User: How does this starting nanobody sit on its target, the HBS1-like protein N-terminal domain-containing protein from Dikarya?

Target: MAPFNDDDLADYDNSAGEEEFVEDSLNDEEYDKLYETLPKLKELMASYNNSINEMALKEALYFNYYELSDAIEELKSKFPKKKETEQRGL

Starting nanobody: QVQLQESGGGLVQPGGSLRLSCAASGFTLSDYDMYWVRQAPEKGLEWVSTINARRGNAYYKDSVKGRFTVSRDNAKNTLYLQMNSLKPEDAAQYYCATDDPETGYFPYYRGQGTQVTVSS

In silico complex, binder last:
């Protein structure tokens, strides 16, 4: 008589192996792409919402492969349009 | 006290050159990403150039690439913008600026600016 298998494996799989954005870990090419696109993103987002913190802007660029249009779409899905209280900063 | 003081603007003919300076006090300029931004009448602030703190890399708006050069002199705590081949569309009030590293709002600090006028 063989004991039955039981799933005594506590398989909690944290396969969220989610890539983290770490600026200092970028290779030279990605670092340049980040800094080339960030101020353009700030300009393009200024009339929509100029209160989005810089880390969120950088993450949107990173996870969207530095494509401005894709990063903008993501940011607009996460952040509401701000009132036109002014501040046309970059 | 954080202060930024721009200077070196003036009147120049199309094709001319100017060198802008930005003296920083109250902080170490090389610890922060530094920017040149400009504002023409009836327009918002426009990004012109960045010099990155960590690597000293320079980045430019496409319309000024090859004509403008950002640099810094860390011993003098001063930022520079060399502007060559100036065009009428470059006329603006020029500011140096920095972000707050914690919030990312920008421009967090900037000076009063210096006027660049390009006309015949």
């Amino acid at each position: 008589m063989a004991p039955f298998n039981d799933d005594d494996l506590a398989d909690y799989d944290n396969s969220a192996g989610e890539e983290e954005f770490v600026e200092d870990s970028l290779n030279d090419e990605e670092y340049d792409k980040l800094y080339e696109t960030l101020p353009k993103l700030k300009e393009l987002m200024a009339s929509y919402n100029n209160s989005i913190n810089e880390m969120a802007l950088k993450e949107a660029l990173y996870f969207n492969y530095y494509e401005l249009s894709d990063a903008i779409e993501e940011l607009k899905s996460k952040f509401p349009k701000k009132k036109e209280t002014e501040q046309r900063g970059l | 006290q954080v202060q930024l003081q721009e200077s070196g603007g003036g009147l120049v003919q199309p094709g001319g050159s100017l060198r802008l300076s930005c003296a920083a006090s109250g902080f170490t300029l090389s610890d922060y990403d530094m920017y040149w931004v400009r504002q023409a009448p009836e327009k918002g602030l426009e990004w012109v150039s960045t010099i990155n703190a960590r690597r000293g890399n320079a980045y430019y708006k496409d319309s000024v690439k090859g004509r403008f050069t950002v640099s810094r002199d860390n011993a003098k705590n001063t930022l520079y913008l060399q502007m060559n081949s100036l065009k009428p569309e470059d006329a603006a009030q020029y500011y140096c600026a920095t972000d707050d590293p914690e919030t990312g709002y920008f421009p967090y600090y900037r000076g009063q600016g210096t006027q660049v006028t390009v006309s015949s």

Advisor: All structures and binding effects here are computed, not measured. Numbering runs sequentially along each chain, without an antibody scheme.

The binder's CDR2 faces an acidic, partly aromatic surface. Its Arg54 and Arg55 form salt bridges with target Asp24 and Asp28, respectively. Its Asn52 hydrogen-bonds to target Tyr31, and its Asn57 and Tyr59 to target Asp32. In CDR3, Asp99 and Phe106 meet target Lys42, while Tyr105 bonds to the backbone of target Ser51. Framework Trp47 rests on target Pro39, and framework Asp62 pairs with target Lys40.

User: In the binder, is tyrosine in place of Arg55, with valine in place of Asn57, harmful or helpful to the complex?

Advisor: Harmful, by prediction. Tyr55 still lies against target Tyr31 but has no charge to pair with target Asp28, and Val57 loses the hydrogen bond to target Asp32. Either loss could matter. The start remains the running best.

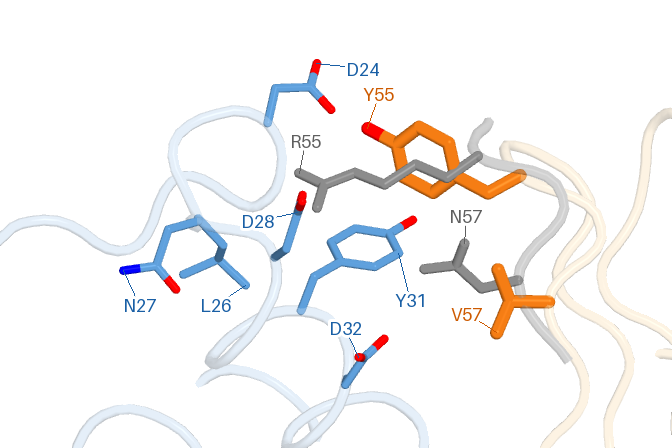
Tyrosine in place of Arg55 and valine in place of Asn57 near target Asp28, Tyr31 and Asp32, with old side chains gray, new ones orange and target residues blue. In every panel, a dashed line is a polar contact in that particular model; the description keeps to bonds found in a majority of the models.

User: Is the effect on affinity of tyrosine in place of Arg54, with leucine in place of Tyr59, positive, negative or null?

Advisor: Strongly negative, as computed. Arg54 pairs with target Asp24, while Tyr59 lies along target Asp32, Tyr35 and Glu36. The mutant cannot be placed reliably, so its contacts are unknown and neither substitution can be singled out.

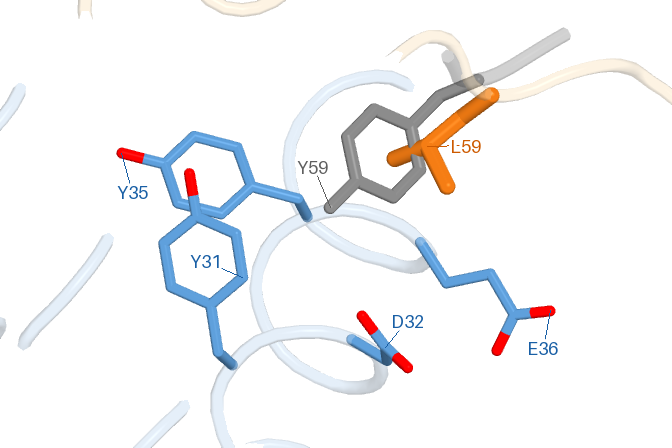
Leucine in place of Tyr59, near target Asp32, Tyr35 and Glu36.

User: Hypothetically, would phenylalanine in place of Tyr59 and tyrosine in place of Phe106 make binding worse or better?

Advisor: Worse, the prediction says, with no dependable pose. Position 59 loses the hydroxyl that can bond to target Asp32, while the ring facing target Lys42 gains one. The lost bond is a plausible cause, but it is not isolated.

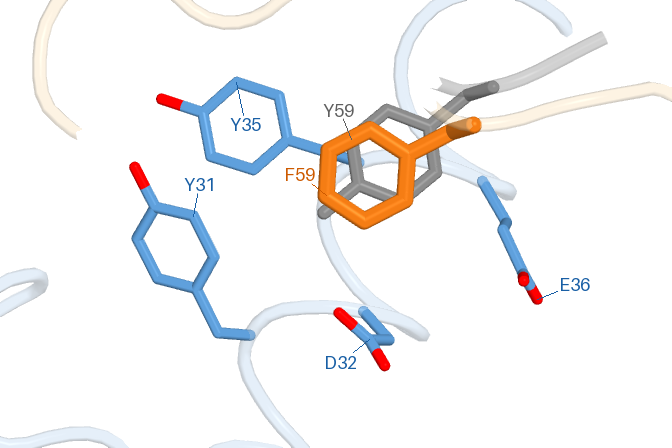
Phenylalanine in place of Tyr59, near target Asp32, Tyr35 and Glu36.

User: Does serine in place of Asn52 harm or help the complex?

Advisor: It is predicted to help, and this mutant becomes the running best. Serine keeps the hydrogen bond and packing with target Tyr31 and also meets target Tyr35. The binder shifts, bringing its Asp33 against target Tyr35 and into a salt bridge with target Lys58, though also near the like-charged target Glu23. The shorter side chain probably allows a closer fit.

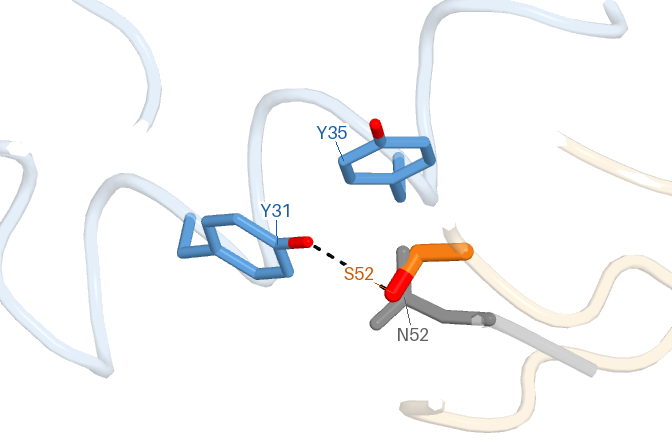
Serine in place of Asn52, near target Tyr31 and Tyr35.

User: What is the effect on affinity of phenylalanine in place of the binder's Tyr35, with tyrosine in place of Phe106?

Advisor: Positive, as modelled, and both join the running best. Binder position 35 gives up hydrogen bonds to target Lys42 and Glu54. In an adjusted pose, Tyr106 keeps the contact with target Lys42, bonds to the backbones of target Lys42 and Ser51, and reaches target Asn50 and Leu57. Binder Thr50 also meets target Tyr35. These gains may outweigh the losses, though the credit belongs to the pair.

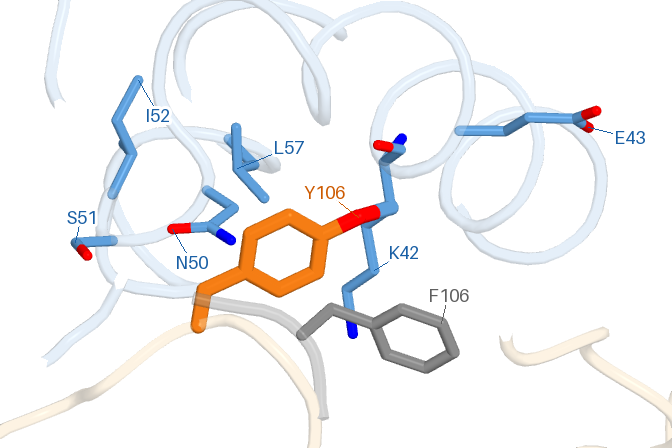
Tyrosine in place of Phe106, near target Lys42, Asn50, Ser51 and Leu57, with the old binder laid onto the new pose.

User: Would methionine in place of both Asp33 and Asn57 make binding worse or better?

Advisor: Much worse, by prediction, and no trustworthy pose emerges. Asp33 bonds to target Tyr35 and Lys58, while Asn57 now rests on target Tyr31. Methionine cannot replace the salt bridge, which may be worth keeping despite the acidic residues nearby.

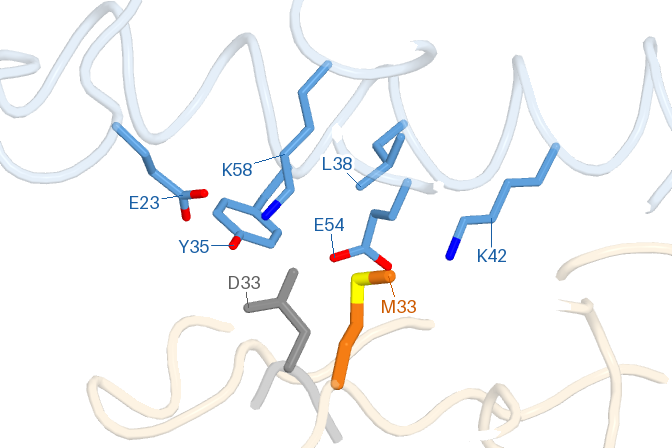
Methionine in place of Asp33, near target Tyr35, Glu54 and Lys58.

User: Is isoleucine in place of Ser52, with leucine in place of Pro107, harmful or helpful?

Advisor: Very harmful, as computed. Ile52 still touches target Tyr35 but loses the hydrogen bond and packing with target Tyr31. Position 107 trades a faint contact with target Asn50 for one with target Leu90. The binder moves, and despite new contacts from its framework, its Asp33 leaves target Tyr35. A bulky, nonpolar residue may fit poorly at 52.

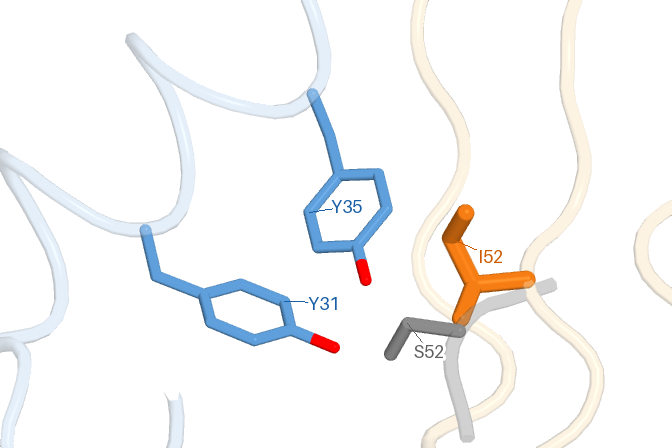
Isoleucine in place of Ser52, near target Tyr31 and Tyr35.

User: Is phenylalanine in place of Pro107 positive, negative or null for affinity?

Advisor: Strongly negative in the prediction. Where proline only grazes target Asn50, the ring lies against target Pro39, Lys42 and Leu90. However, the pose changes: binder Tyr105 settles on target Ser51, and binder Asp33 loses its hold on target Tyr35. The local gain seems to cost a good fit elsewhere.

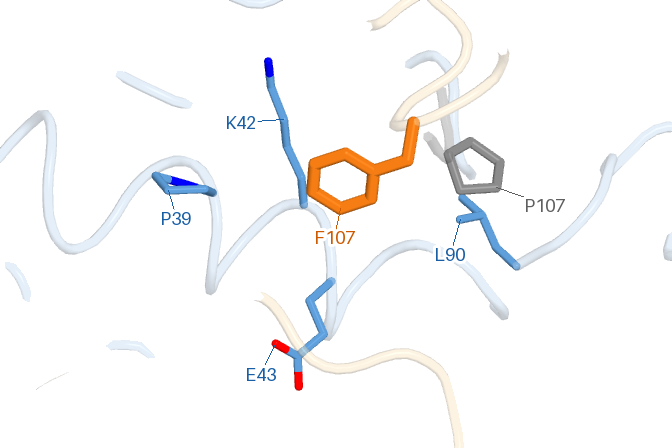
Phenylalanine in place of Pro107, near target Pro39, Lys42 and Leu90, with the old binder laid onto the new pose.

User: Hypothetically, would asparagine in place of both Arg55 and Tyr59 weaken or strengthen binding?

Advisor: It is expected to weaken binding greatly, and the pose is uncertain. Arg55 pairs with target Asp28 and bonds to the backbones of target Asp24 and Leu26, while Tyr59 covers the helix around target Asp32. Asparagine lacks the charge and reach of one and the broad ring of the other, which may explain the drop.

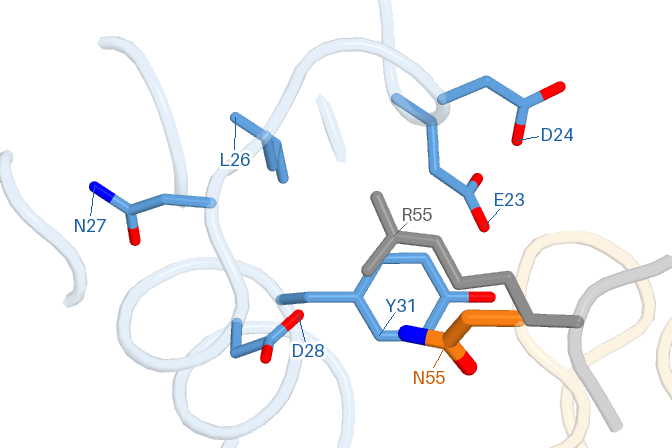
Asparagine in place of Arg55, near target Asp24, Leu26 and Asp28, with the mutant laid onto the earlier pose.

User: Is glycine in place of Tyr105, with phenylalanine in place of Pro107, harmful or helpful?

Advisor: Helpful, by prediction, and both enter the running best. Tyr105 has no stable contact beforehand, and glycine only brushes target Asn50 and Ser51. Phe107, unlike proline, nestles among target Lys42, Met45, Ala46, Asn50, Ile52 and Leu57, a largely hydrophobic patch, and makes a backbone hydrogen bond with that asparagine.

The same phenylalanine fares badly with Tyr105 present, so its value depends on position 105. Glycine's flexibility or small size may let the loop deliver the ring to this patch.

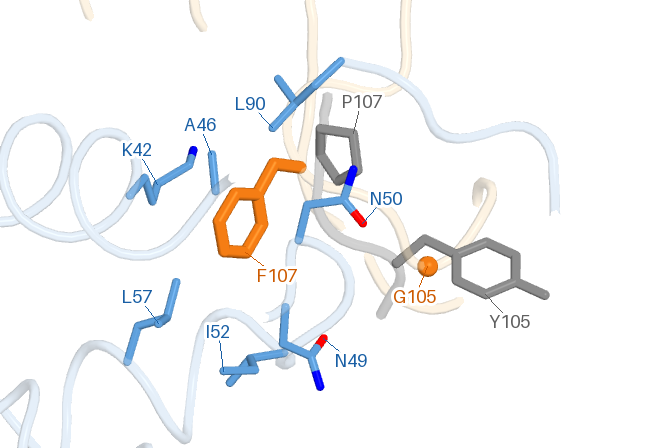
Glycine in place of Tyr105 and phenylalanine in place of Pro107, near target Lys42, Ala46, Asn50, Ile52 and Leu57.

User: How does affinity respond to glutamate in place of Tyr106 and valine in place of Tyr108?

Advisor: Negatively, as modelled. In the running best, Tyr106 now leans on target Arg88, and Tyr108 on target Lys42. Val108 makes no lasting contact, while Glu106 moves to target Lys42 and Asn50, taking over the backbone bond that binder Phe107 loses. This suggests a less favorable seating of the loop.

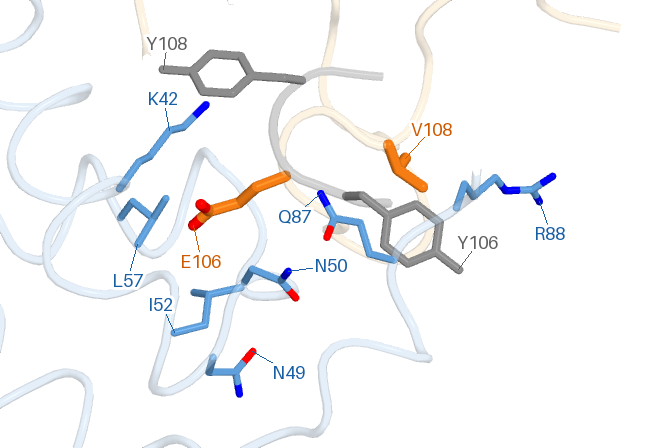
Glutamate in place of Tyr106 and valine in place of Tyr108, near target Lys42, Asn50 and Arg88.

User: Would phenylalanine in place of Ser52 and methionine in place of Tyr59 make a worse binder or a better one?

Advisor: A far worse one, by prediction, with no reliable placement. The pair removes the hydroxyls that bond to target Tyr31 and Asp32. A large ring may also crowd position 52, though there are no mutant contacts to confirm that.

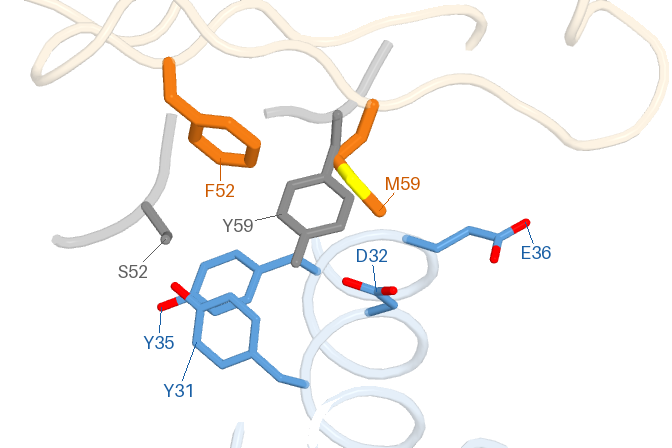
Phenylalanine in place of Ser52 and methionine in place of Tyr59, near target Tyr31, Asp32 and Tyr35.

User: Does asparagine in place of Gly105, with glutamate in place of Tyr108, harm or help?

Advisor: It harms the modelled complex. Asn105 meets target Asn50 more fully than glycine and bonds to target Lys82, while position 108 leaves target Lys42 to bond with target Asn50. The binder shifts and its Asp33 parts from target Tyr35, so the new polar contacts apparently fail to compensate.

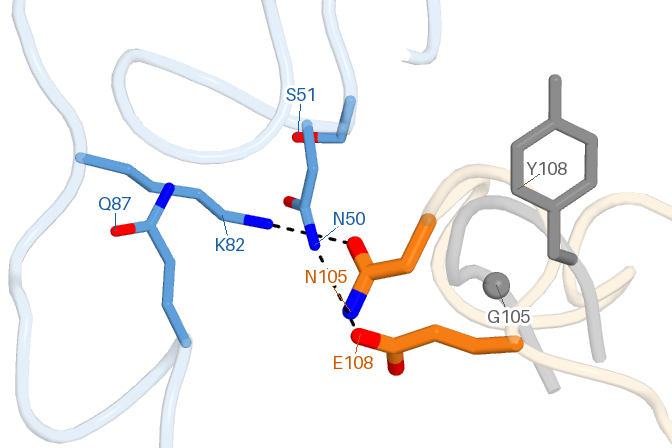
Asparagine in place of Gly105 and glutamate in place of Tyr108, near target Asn50 and Lys82, with the old binder laid onto the new pose.

User: Is the effect of leucine in place of Tyr108 positive, negative or null?

Advisor: Strongly negative for predicted affinity. Leucine leaves target Lys42 and only skims target Asn50 and Gly89. Binder Tyr106 swings from target Arg88 to Lys42, and in CDR2, Thr50 and Arg54 lose their partners, target Tyr35 and Asp24. This single substitution suggests that the ring at 108, lying against the lysine, steadies the whole pose.

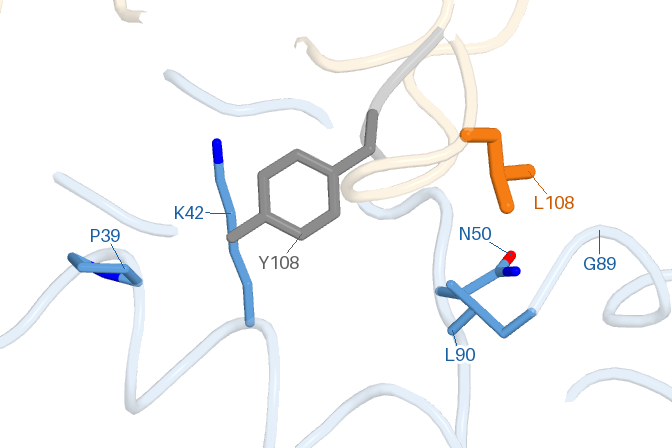
Leucine in place of Tyr108, near target Lys42, Asn50 and Gly89.

User: Hypothetically, is binding worse or better with leucine in place of Tyr106 and glutamate in place of Tyr108?

Advisor: Much worse, as computed. Leu106 moves from target Arg88 to Lys42 and Asn50, and binder Phe107 loses its backbone bond. Glu108 bonds to target Asn50 instead of pairing with target Lys42, so an opposite charge does not appear to stand in for the ring.

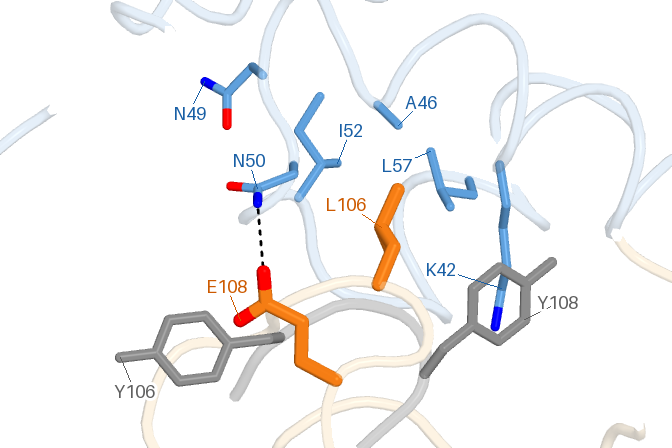
Leucine in place of Tyr106 and glutamate in place of Tyr108, near target Lys42 and Asn50, with the old binder laid onto the new pose.

User: Is asparagine in place of Arg54, with leucine in place of Phe107, harmful or helpful?

Advisor: Harmful, the prediction says. The salt bridge to target Asp24 becomes a hydrogen bond, and Leu107 does not stay in the hydrophobic patch. As the pose shifts, binder Tyr106 replaces binder Tyr108 against target Lys42. Either substitution could be responsible.

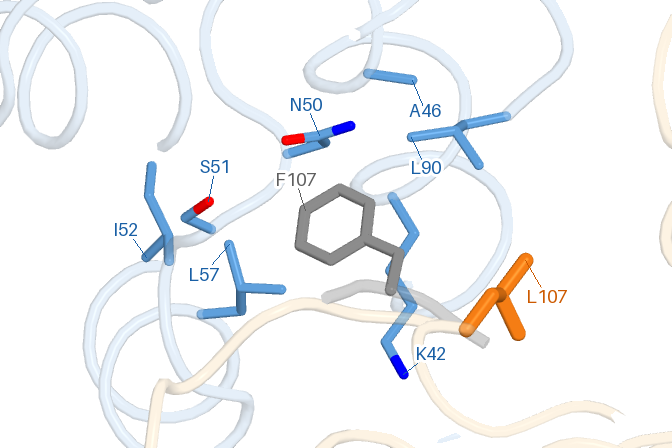
Leucine in place of Phe107, near target Lys42, Ala46, Ile52 and Leu57.

User: Which design is best overall?

Advisor: The one with phenylalanine in place of Tyr35, serine in place of Asn52, glycine in place of Tyr105, tyrosine in place of Phe106 and phenylalanine in place of Pro107. It is predicted to bind far better than the start, with a confidently modelled interface.

Final design: QVQLQESGGGLVQPGGSLRLSCAASGFTLSDYDMFWVRQAPEKGLEWVSTISARRGNAYYKDSVKGRFTVSRDNAKNTLYLQMNSLKPEDAAQYYCATDDPETGGYFYYRGQGTQVTVSS

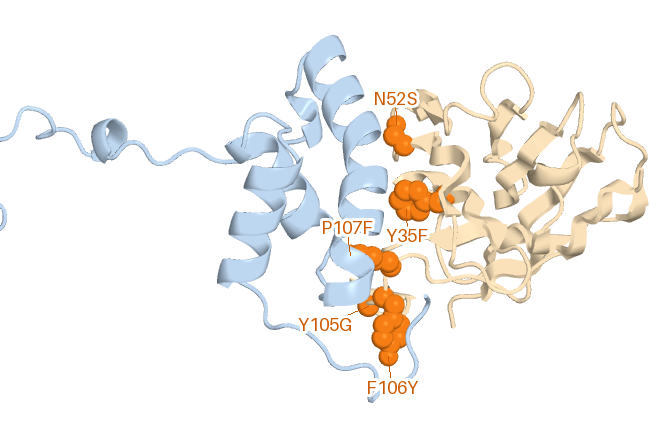
The final complex, with the target pale blue, the binder pale orange and side chains that differ from the start as orange spheres.

User: What does this target want from a binder?

Advisor: In CDR2, the predictions favor arginines at 54 and 55 facing target Asp24 and Asp28, a small hydrogen-bonding serine at 52 beside target Tyr31 and Tyr35, and tyrosine at 59 bonding to target Asp32. Binder Asp33 and Asp99 complement target Lys58 and Lys42. In CDR3, they favor phenylalanine at 107 in the patch around target Met45, Ile52 and Leu57, accompanied by glycine at 105, with tyrosines at 106 and 108 against target Arg88 and Lys42.

They disfavor bulky nonpolar residues at 52, stripping CDR2 of its charges or hydroxyls, replacing the aromatic residues at 106 to 108, and adding Phe107 while Tyr105 remains. The evidence is most direct for Ser52, Tyr108 and the dependence of Phe107 on position 105. The rest comes from paired substitutions or modelled contacts alone.